The target is a thioesterase from Corynebacterium.

Target sequence: MPFVDNEATGTRFHSTRVNLRWSDFDQFQHVNNAAYLEFSQDARIDFIRDVLTEMDISVPAFIVRWASVDYQKALSSSETQIVVESFMYEIGEKSFKMRQIIRNAQHKVVAVVDTVNVAVDILSGKTRPWTEADIEVINMFMIPVEEEDHSPAAEAKKDAEADTGL

Starting nanobody, numbered sequentially along its chain: EVQLVESGGGLVQPGGSLRLSCAASDYTSSIRRMGWYRQAPGKGREFVAAILSSDYTIYADSVKGRFTISRDNSKNTVYLQMNSLRAEDTAVYYCAALKIFGPARYYWGQGTQVTVSS

The predicted pose of the binder on its target:
């Protein structure tokens, strides 16, 4: 089941495993920084597919307009898989913000990827406002990212602060 | 600012039923989820049930088959029908609403006490 219910908040996020390839590591056994964006993209593709196959719902078409990666912990060279947890935390007229928490085999946060995703009309390629049906699909995966909640984002922030020692 | 008012709590015997109500003042179309959380003494707040603006419902595993969430036609009032109540259902029950345009944010009611006792 690729959808995980958070019992503390009653929210649902998507979780998928992404296989690491030998080419994801550089000569110093570090994952290339750009690879995290590929993990993010793979997880978004899995999300779209899983919503269709498990719920019979089409995710509205979108493109990534902006992305950021917060690199928090190195992946060990012995890692073969990571887990990417994905949810939405903000919606505008033509966009939503997605947060993706990338975890190692010990469930520690290694990176956080945020994207701004913009609605597009597939035929014209132009941006468009969301319909009510689009909003309802996005709403199924909305998790507030405020302080004191038990969302994956709140847990990721706590783990990152503990690990960085800042 | 959305204000949520719960009612319908009380004392009930094990196996009994209660129906909770939550009325939202100043309801707007930006509220896309309403639901119930509960907090027992000495424990954290836990999810009970929610209904999305699409009428999709979500239940915690501990209440599935016993509790039913519903909404009135105006969409500003949400109900929780609680059947087959157990001592472990004793808690303060809070209504919550999720407003989503801009950053997603929960709004909370003040709570209503449910006590399941012989």
């Amino acid at each position: 089941m690729p959808f995980v219910d958070n019992e503390a908040t009653g929210t649902r996020f998507h979780s998928t495993r992404v296989n690491l390839r030998w080419s994801d590591f550089d000569q110093f056994q570090h994952v290339n920084n750009a690879a995290y964006l590929e993990f993010s993209q793979d997880a978004r593709i899995d999300f779209i597919r899983d919503v269709l196959t498990e719920m019979d719902i089409s995710v509205p078409a979108f493109i990534v307009r902006w992305a950021s990666v917060d690199y928090q912990k190195a992946l060990s060279s012995s890692e073969t898989q990571i887990v990417v947890e994905s949810f939405m935390y903000e919606i505008g007229e033509k966009s939503f913000k997605m947060r993706q928490i990338i975890r190692n085999a010990q469930h520690k946060v290694v990176a956080v990827v945020d994207t701004v995703n913009v609605a597009v009309d597939i035929l014209s390629g132009k941006t468009r406002p969301w319909t009510e049906a689009d909003i309802e699909v996005i709403n199924m995966f909305m998790i507030p990212v405020e302080e004191e909640d038990h969302s994956p984002a709140a847990e990721a922030k706590k783990d990152a602060e503990a690990d960085t020692g800042l | 600012e959305v204000q949520l008012v719960e009612s319908g709590g009380g004392l009930v015997q094990p196996g009994g039923s209660l129906r909770l109500s939550c009325a939202a003042s100043d309801y707007t179309s930006s509220i896309r989820r309403m639901g119930w959380y509960r907090q027992a003494p000495g424990k954290g707040r836990e999810f009970v049930a929610a209904i999305l603006s699409s009428d999709y419902t979500i239940y915690a595993d501990s209440v599935k088959g016993r509790f039913t969430i519903s909404r009135d036609n105006s969409k500003n009032t949400v109900y929780l029908q609680m059947n087959s109540l157990r001592a472990e259902d004793t808690a303060v029950y809070y209504c919550a609403a999720l407003k989503i345009f801009g950053p997603a944010r929960y709004y909370w009611g003040q709570g209503t006490q449910v006590t399941v006792s012989s």

All structures and binding outcomes here come from computer predictions, and none has been measured.

The first candidate makes two substitutions in the nanobody's CDR3, Pro103 to Glu and Tyr106 to Asn. In the starting design, Pro103 rests against target Glu90 and Tyr106 against target Pro144. The candidate is expected to be a weaker binder, so the starting design remains the parent. Asn106 still reaches Pro144, while Glu103 leaves Glu90 for target Val145. Placing an acid near Glu90 and removing an aromatic ring from Pro144 could each be costly, but their effects cannot be separated here.

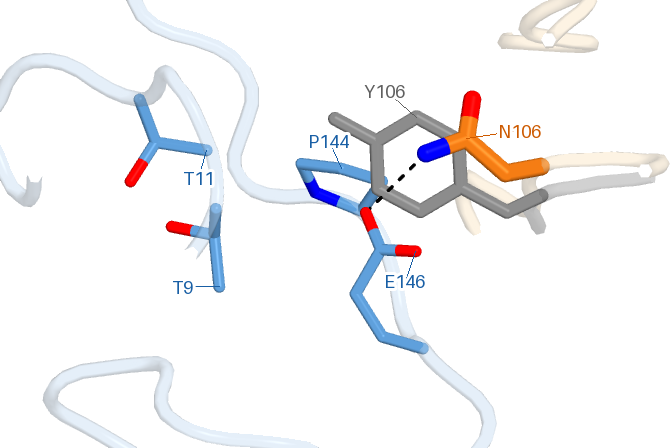
Tyr106 to Asn near target Thr9, Thr11, Pro144 and Glu146, with the old side chain gray, the new one orange and target residues blue. The close-ups each come from a single predicted structure, whose polar contacts are dashed; the discussion ignores those that don't recur across predictions.

In CDR2, Leu52 lies against target Met140, and the next candidate changes Leu52 to Phe. This is expected to give a stronger binder, and it becomes the parent. Phe52 covers target Asn139 as well as Met140, and nanobody Arg33 trades its hydrogen bond to the target's Gly10 backbone for bonds to the backbone of Asn139 and Met142. The broad ring probably fills the space beside the methionine better than leucine does.

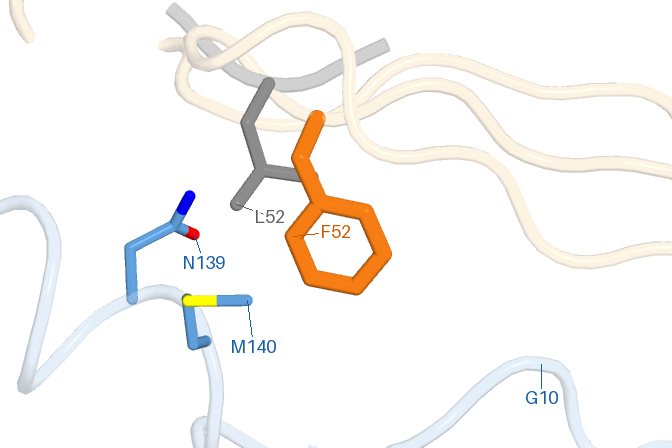
Leu52 to Phe, with target Gly10, Asn139 and Met140.

Ser29 to Phe in CDR1 comes paired with Tyr59 to Trp in CDR2. Ser29 has no lasting contact with the target, and Tyr59 only grazes target Glu7. A stronger binder is expected, and both substitutions carry forward. Neither new ring adds a contact, but CDR1 rearranges: Ile31 settles against target Glu132 and Glu136, Arg33 adds a hydrogen bond to the target's Met140 backbone, and Arg32 lets go of target Glu132 and Asn139. The benefit may come indirectly through loop shape, and neither substitution can be credited alone.

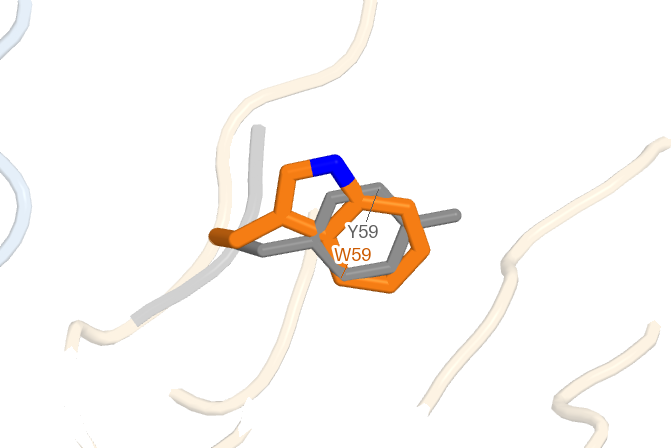
Tyr59 to Trp, with no target residue close enough to draw.

Next comes Phe52 to Thr, at the CDR2 position that covers target Met140. The candidate is expected to be a much weaker binder and is dropped. The prediction cannot place it reliably on the target, so there are no new contacts to read. Threonine is short and partly polar, and the order of Phe, Leu and Thr suggests that this site rewards a large hydrophobic surface.

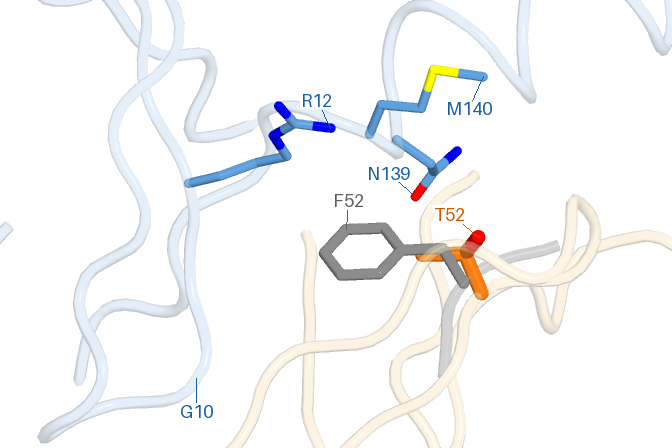
Phe52 to Thr overlaid on the parent's pose, with target Gly10, Arg12, Asn139 and Met140.

Tyr106 to Glu replaces the CDR3 ring that lies against target Pro144. The expectation is a far weaker binder, and the parent stays. No dependable bound arrangement emerges. Aromatic rings stack well on proline, whereas glutamate offers little nonpolar surface and would bring negative charge toward an already acidic stretch of the target.

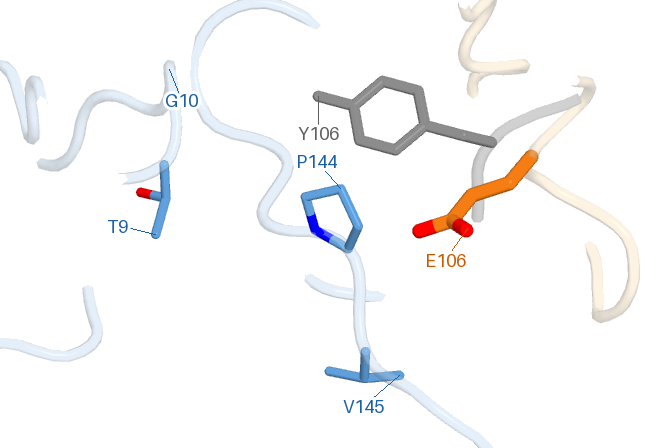
Tyr106 to Glu overlaid on the parent's pose, with target Thr9, Gly10, Pro144 and Val145.

Pro103, the CDR3 residue touching target Glu90, is the site of the following substitution, Pro103 to Gln. This candidate is expected to bind much more weakly and is set aside. Gln103 forms a hydrogen bond with target Glu147, and nanobody Arg32 regains salt bridges to target Glu132 and Glu136, but Ile31 loses its hold on those residues. Proline may keep CDR3 in the shape that lets its neighbors, Gly102 and Ala104, pair with the target backbone. That would also fit the earlier Glu103 candidate, and new polar contacts apparently do not compensate.

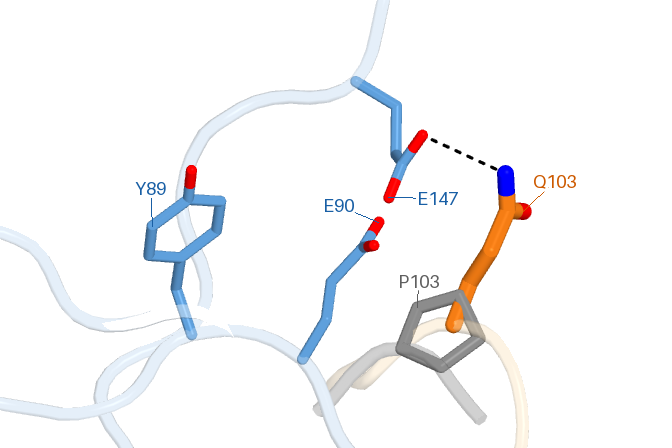
Pro103 to Gln, with target Tyr89, Glu90 and Glu147.

Also in CDR3, Arg105 brushes target Pro144, Val145 and Glu147, and a candidate changes Arg105 to Tyr. It is expected to be a much weaker binder, leaving the parent in place. Tyr105 skims only Pro144, and over in CDR1, Ile31 loses its contacts with target Glu132 and Glu136. Such light local contacts hardly explain so large a change, though arginine's charge may suit the nearby target glutamates even without a salt bridge.

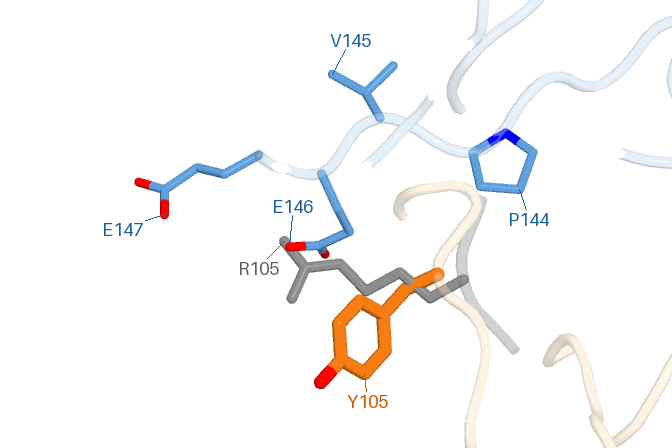
Arg105 to Tyr, with target Pro144, Val145, Glu146 and Glu147.

Tyr56 to Phe in CDR2 is combined with Ile100 to Ser in CDR3. Tyr56 hydrogen-bonds to target Asp5 and leans on both Asp5 and Arg12, while Ile100 sits at the fringe of target Ile91, Ile135 and Asn139. Together they are expected to make a far weaker binder, and neither is kept. The position of the nanobody on the target becomes uncertain. Phenylalanine lacks the hydroxyl that can bond to Asp5, and serine removes hydrophobic bulk near the target isoleucines, so either could be responsible.

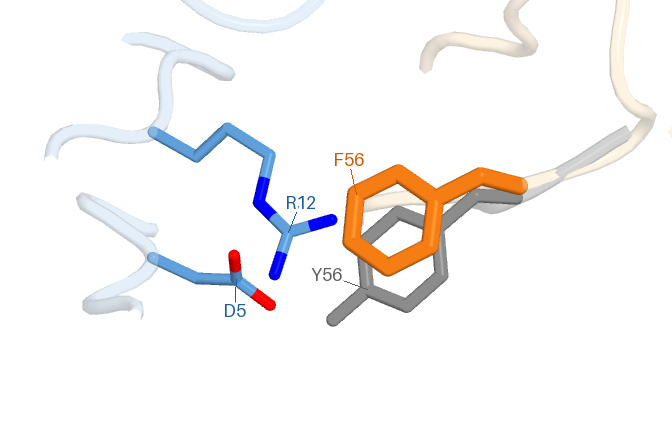
Tyr56 to Phe overlaid on the parent's pose, with target Asp5 and Arg12.

Arg33 to Lys alters the CDR1 residue that hydrogen-bonds to the backbone of target Asn139, Met140 and Met142. Binding is expected to be about as strong as before, and the parent retains arginine. Lys33 bonds to the target's Gly10 backbone instead. A long, flexible, positive side chain seems able to find backbone carbonyls on either side of this site, so arginine's particular bonds appear replaceable.

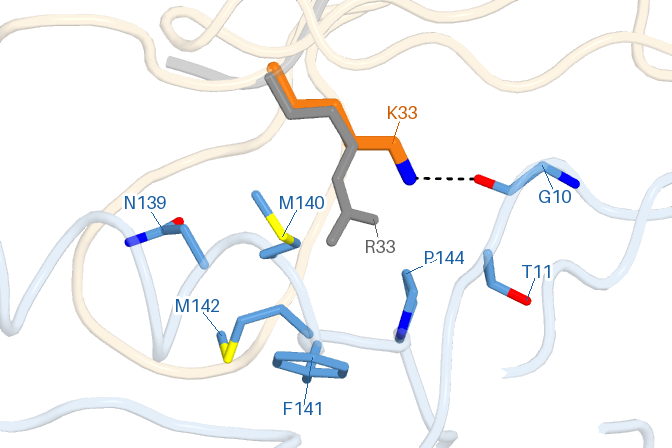
Arg33 to Lys, with target Gly10, Thr11, Asn139, Met140, Phe141, Met142 and Pro144.

At the edge of CDR2, Trp59 makes only glancing contact with target Glu7, and the substitution here is Trp59 to Leu. The candidate is expected to be neither a stronger nor a weaker binder, so Trp59 stays. Leucine touches Glu7 just as lightly. A large ring seems unnecessary here, which hints, without proving it, that Phe29 mattered more in the earlier pair.

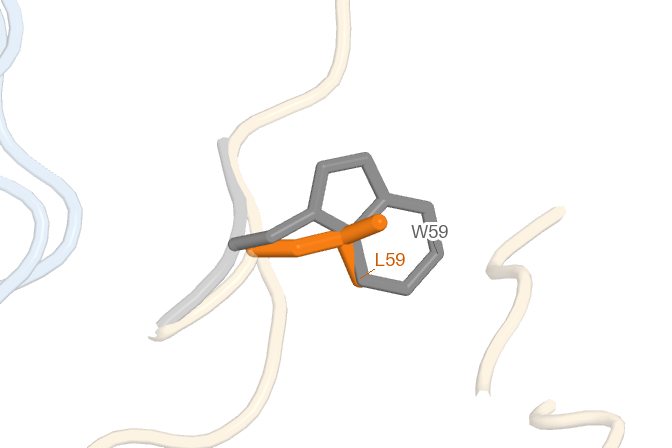
Trp59 to Leu, with no target residue near enough to be shown.

Another candidate carries Phe52 to Leu and Ile58 to Arg, both in CDR2. Phe52 covers target Met140, and Ile58 nestles among target Asp5, Glu7, Gly10 and Thr11. The result is expected to be a weaker binder and is not carried forward. Leu52 still meets Met140. Arg58 hydrogen-bonds to the Gly10 backbone but sits close to the like charge of target Arg12, and nanobody Tyr56 loses its grip on Asp5. Leucine has already fared worse than phenylalanine at position 52, so repulsion at position 58 is a plausible but unproven extra cost.

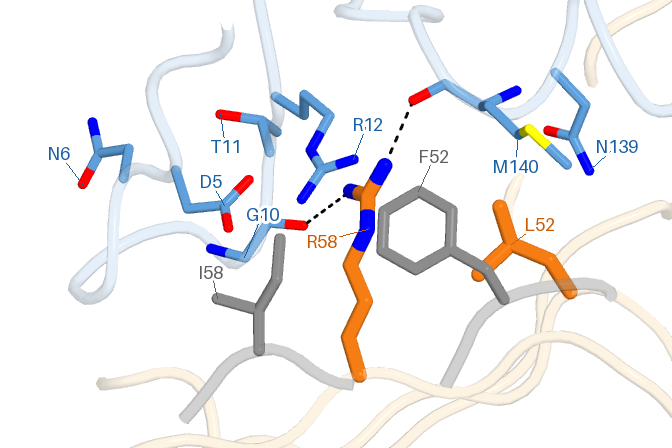
Ile58 to Arg and Phe52 to Leu, with target Asp5, Asn6, Gly10, Thr11, Arg12, Asn139 and Met140.

Tyr56 to Leu in CDR2 is tried alongside Leu98 to Thr in CDR3. Tyr56 bonds to target Asp5 and lies against Arg12, and Leu98 lightly touches target Asn139, Met142 and Pro144. A much weaker binder is expected, and the parent is unchanged. The model finds no trustworthy way to dock this candidate. Both candidates that replace Tyr56 lose the ability to hydrogen-bond to Asp5, which points to that bond as important. Each also shrinks a hydrophobic CDR3 residue, however, so the evidence is ambiguous.

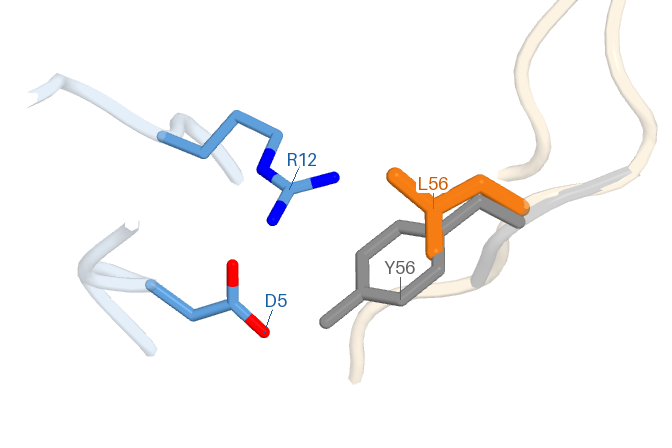
Tyr56 to Leu overlaid on the parent's pose, with target Asp5 and Arg12.

Ser54, in CDR2, just reaches target Met140, and the next substitution is Ser54 to Arg. This one is expected to be a stronger binder and takes over as the parent. Arg54 forms a salt bridge with target Glu136, hydrogen-bonds to the target's Met55 backbone and lies along target Ile57. Nanobody Ser53 also gains a hydrogen bond to Glu136, and Ile31 extends to target Ile135. Arginine's length and charge probably let it use a patch that serine is too short to reach.

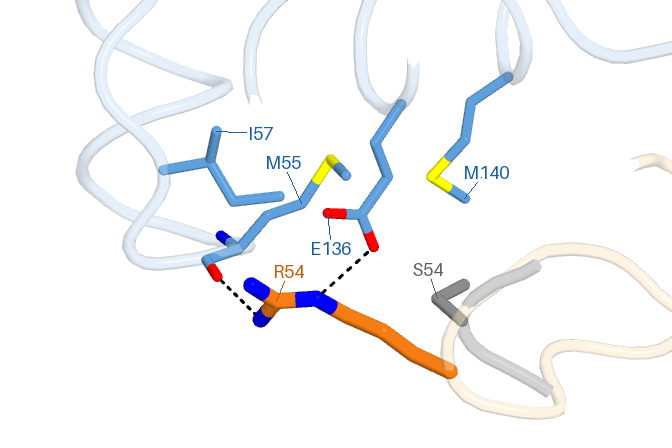
Ser54 to Arg, with target Met55, Ile57, Glu136 and Met140.

Arg33 to Trp returns to the CDR1 residue bonded to the backbone of target Asn139, Met140 and Met142. The candidate is expected to be a far weaker binder and is discarded. Trp33 bonds to the target's Gly10 backbone, while nanobody Ile31 loses target Ile135 and Ala104 loses target Met142. Lysine makes a Gly10 bond too, with no predicted penalty, so the likely trouble is the missing charge or the rigid bulk of the ring.

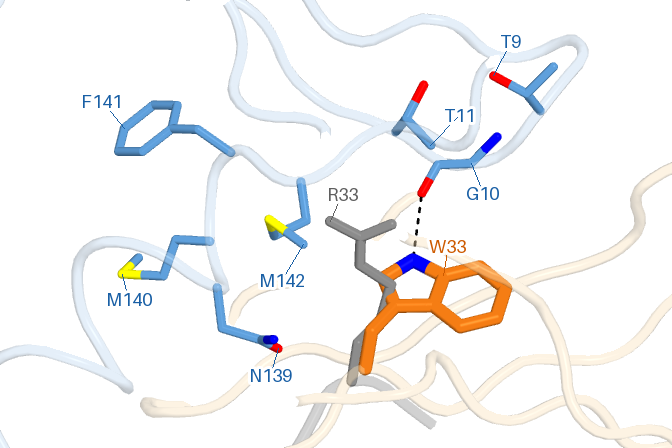
Arg33 to Trp, with target Thr9, Gly10, Thr11, Asn139, Met140, Phe141 and Met142.

Arg33 to Gly removes the same side chain entirely, along with its bonds to the target backbone. Expected binding is much weaker, and Arg33 remains in the parent. No credible complex is predicted. Since glycine cannot crowd the site, avoiding bulk is evidently not enough, and the series suggests a need for both reach and positive charge.

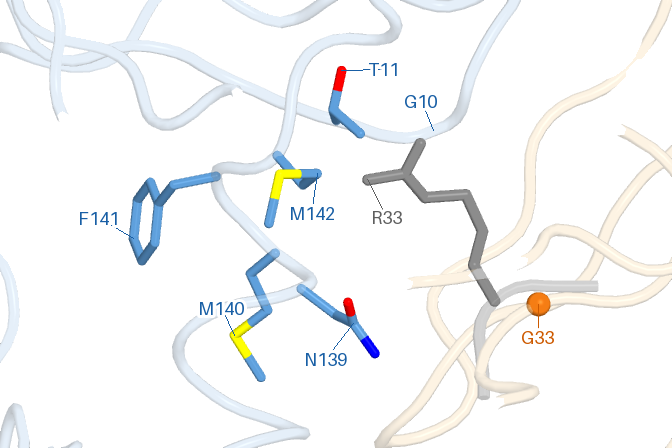
Arg33 to Gly overlaid on the parent's pose, with target Gly10, Thr11, Asn139, Met140, Phe141 and Met142.

In the current parent, Tyr106 of CDR3 lightly contacts target Thr11 and Pro144, and a candidate changes Tyr106 to His. It is expected to be a much weaker binder and is not kept. His106 grazes only Pro144, nanobody Ile31 loses target Glu132 and Ile135, and framework Phe47 loses target Glu7. The local contacts explain little. Still, every candidate with a smaller, more polar residue here fares worse, suggesting that tyrosine helps seat CDR3 or the nanobody as a whole.

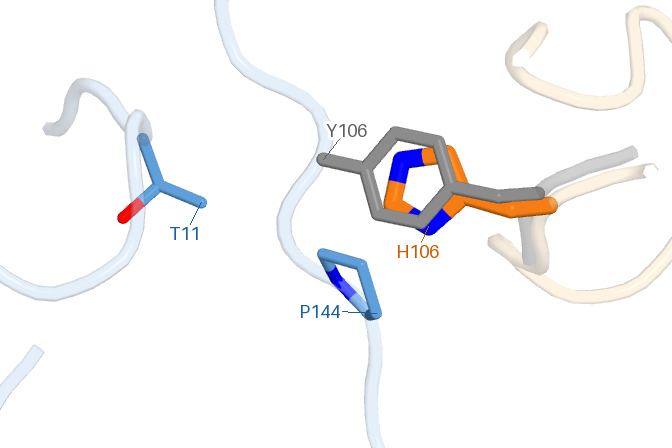
Tyr106 to His, with target Thr11 and Pro144.

The best design overall combines Leu52 to Phe, Ser29 to Phe, Tyr59 to Trp and Ser54 to Arg. It is expected to be a far stronger binder than the starting nanobody, and its interface is predicted with confidence.

Final sequence: EVQLVESGGGLVQPGGSLRLSCAASDYTFSIRRMGWYRQAPGKGREFVAAIFSRDYTIWADSVKGRFTISRDNSKNTVYLQMNSLRAEDTAVYYCAALKIFGPARYYWGQGTQVTVSS

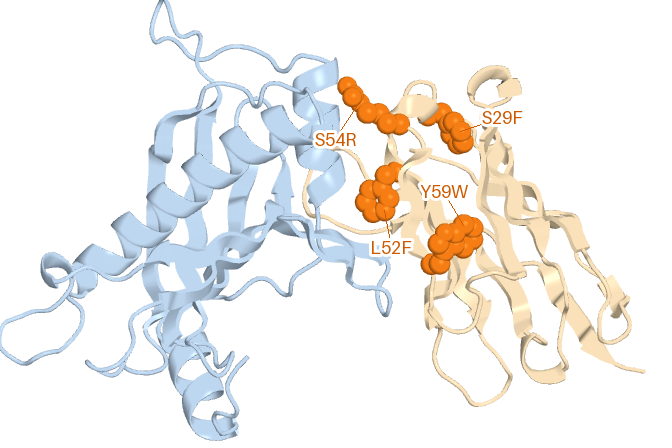
The final complex, with the target pale blue, the nanobody pale orange and side chains that differ from the start as orange spheres.

For this target, the predictions favor a large hydrophobic ring at nanobody position 52, over target Met140 and Arg12. They favor arginine at 54, reaching target Glu136, and arginine or lysine at 33, facing the target backbone. Nanobody Ile31 lies against the helix bearing target Glu132, Ile135 and Glu136. Target residues Asp5 to Arg12 are met by Tyr56, Ile58 and framework Tyr37 and Phe47, although the case for Tyr56 and Ile58 rests on paired substitutions and the framework residues are untested.

In CDR3, the predictions favor keeping Pro103, Arg105 and Tyr106. These surround the backbone bonds from Gly102 and Ala104 to target Ile91 and Tyr89, with Leu98 and Phe101 supplying hydrophobic contact nearby. Position 59 appears tolerant. The changes to avoid are a small polar residue at 52, tryptophan or glycine at 33, glutamine at 103, tyrosine at 105, acidic or smaller polar residues at 106, and possibly a positive charge at 58 beside target Arg12.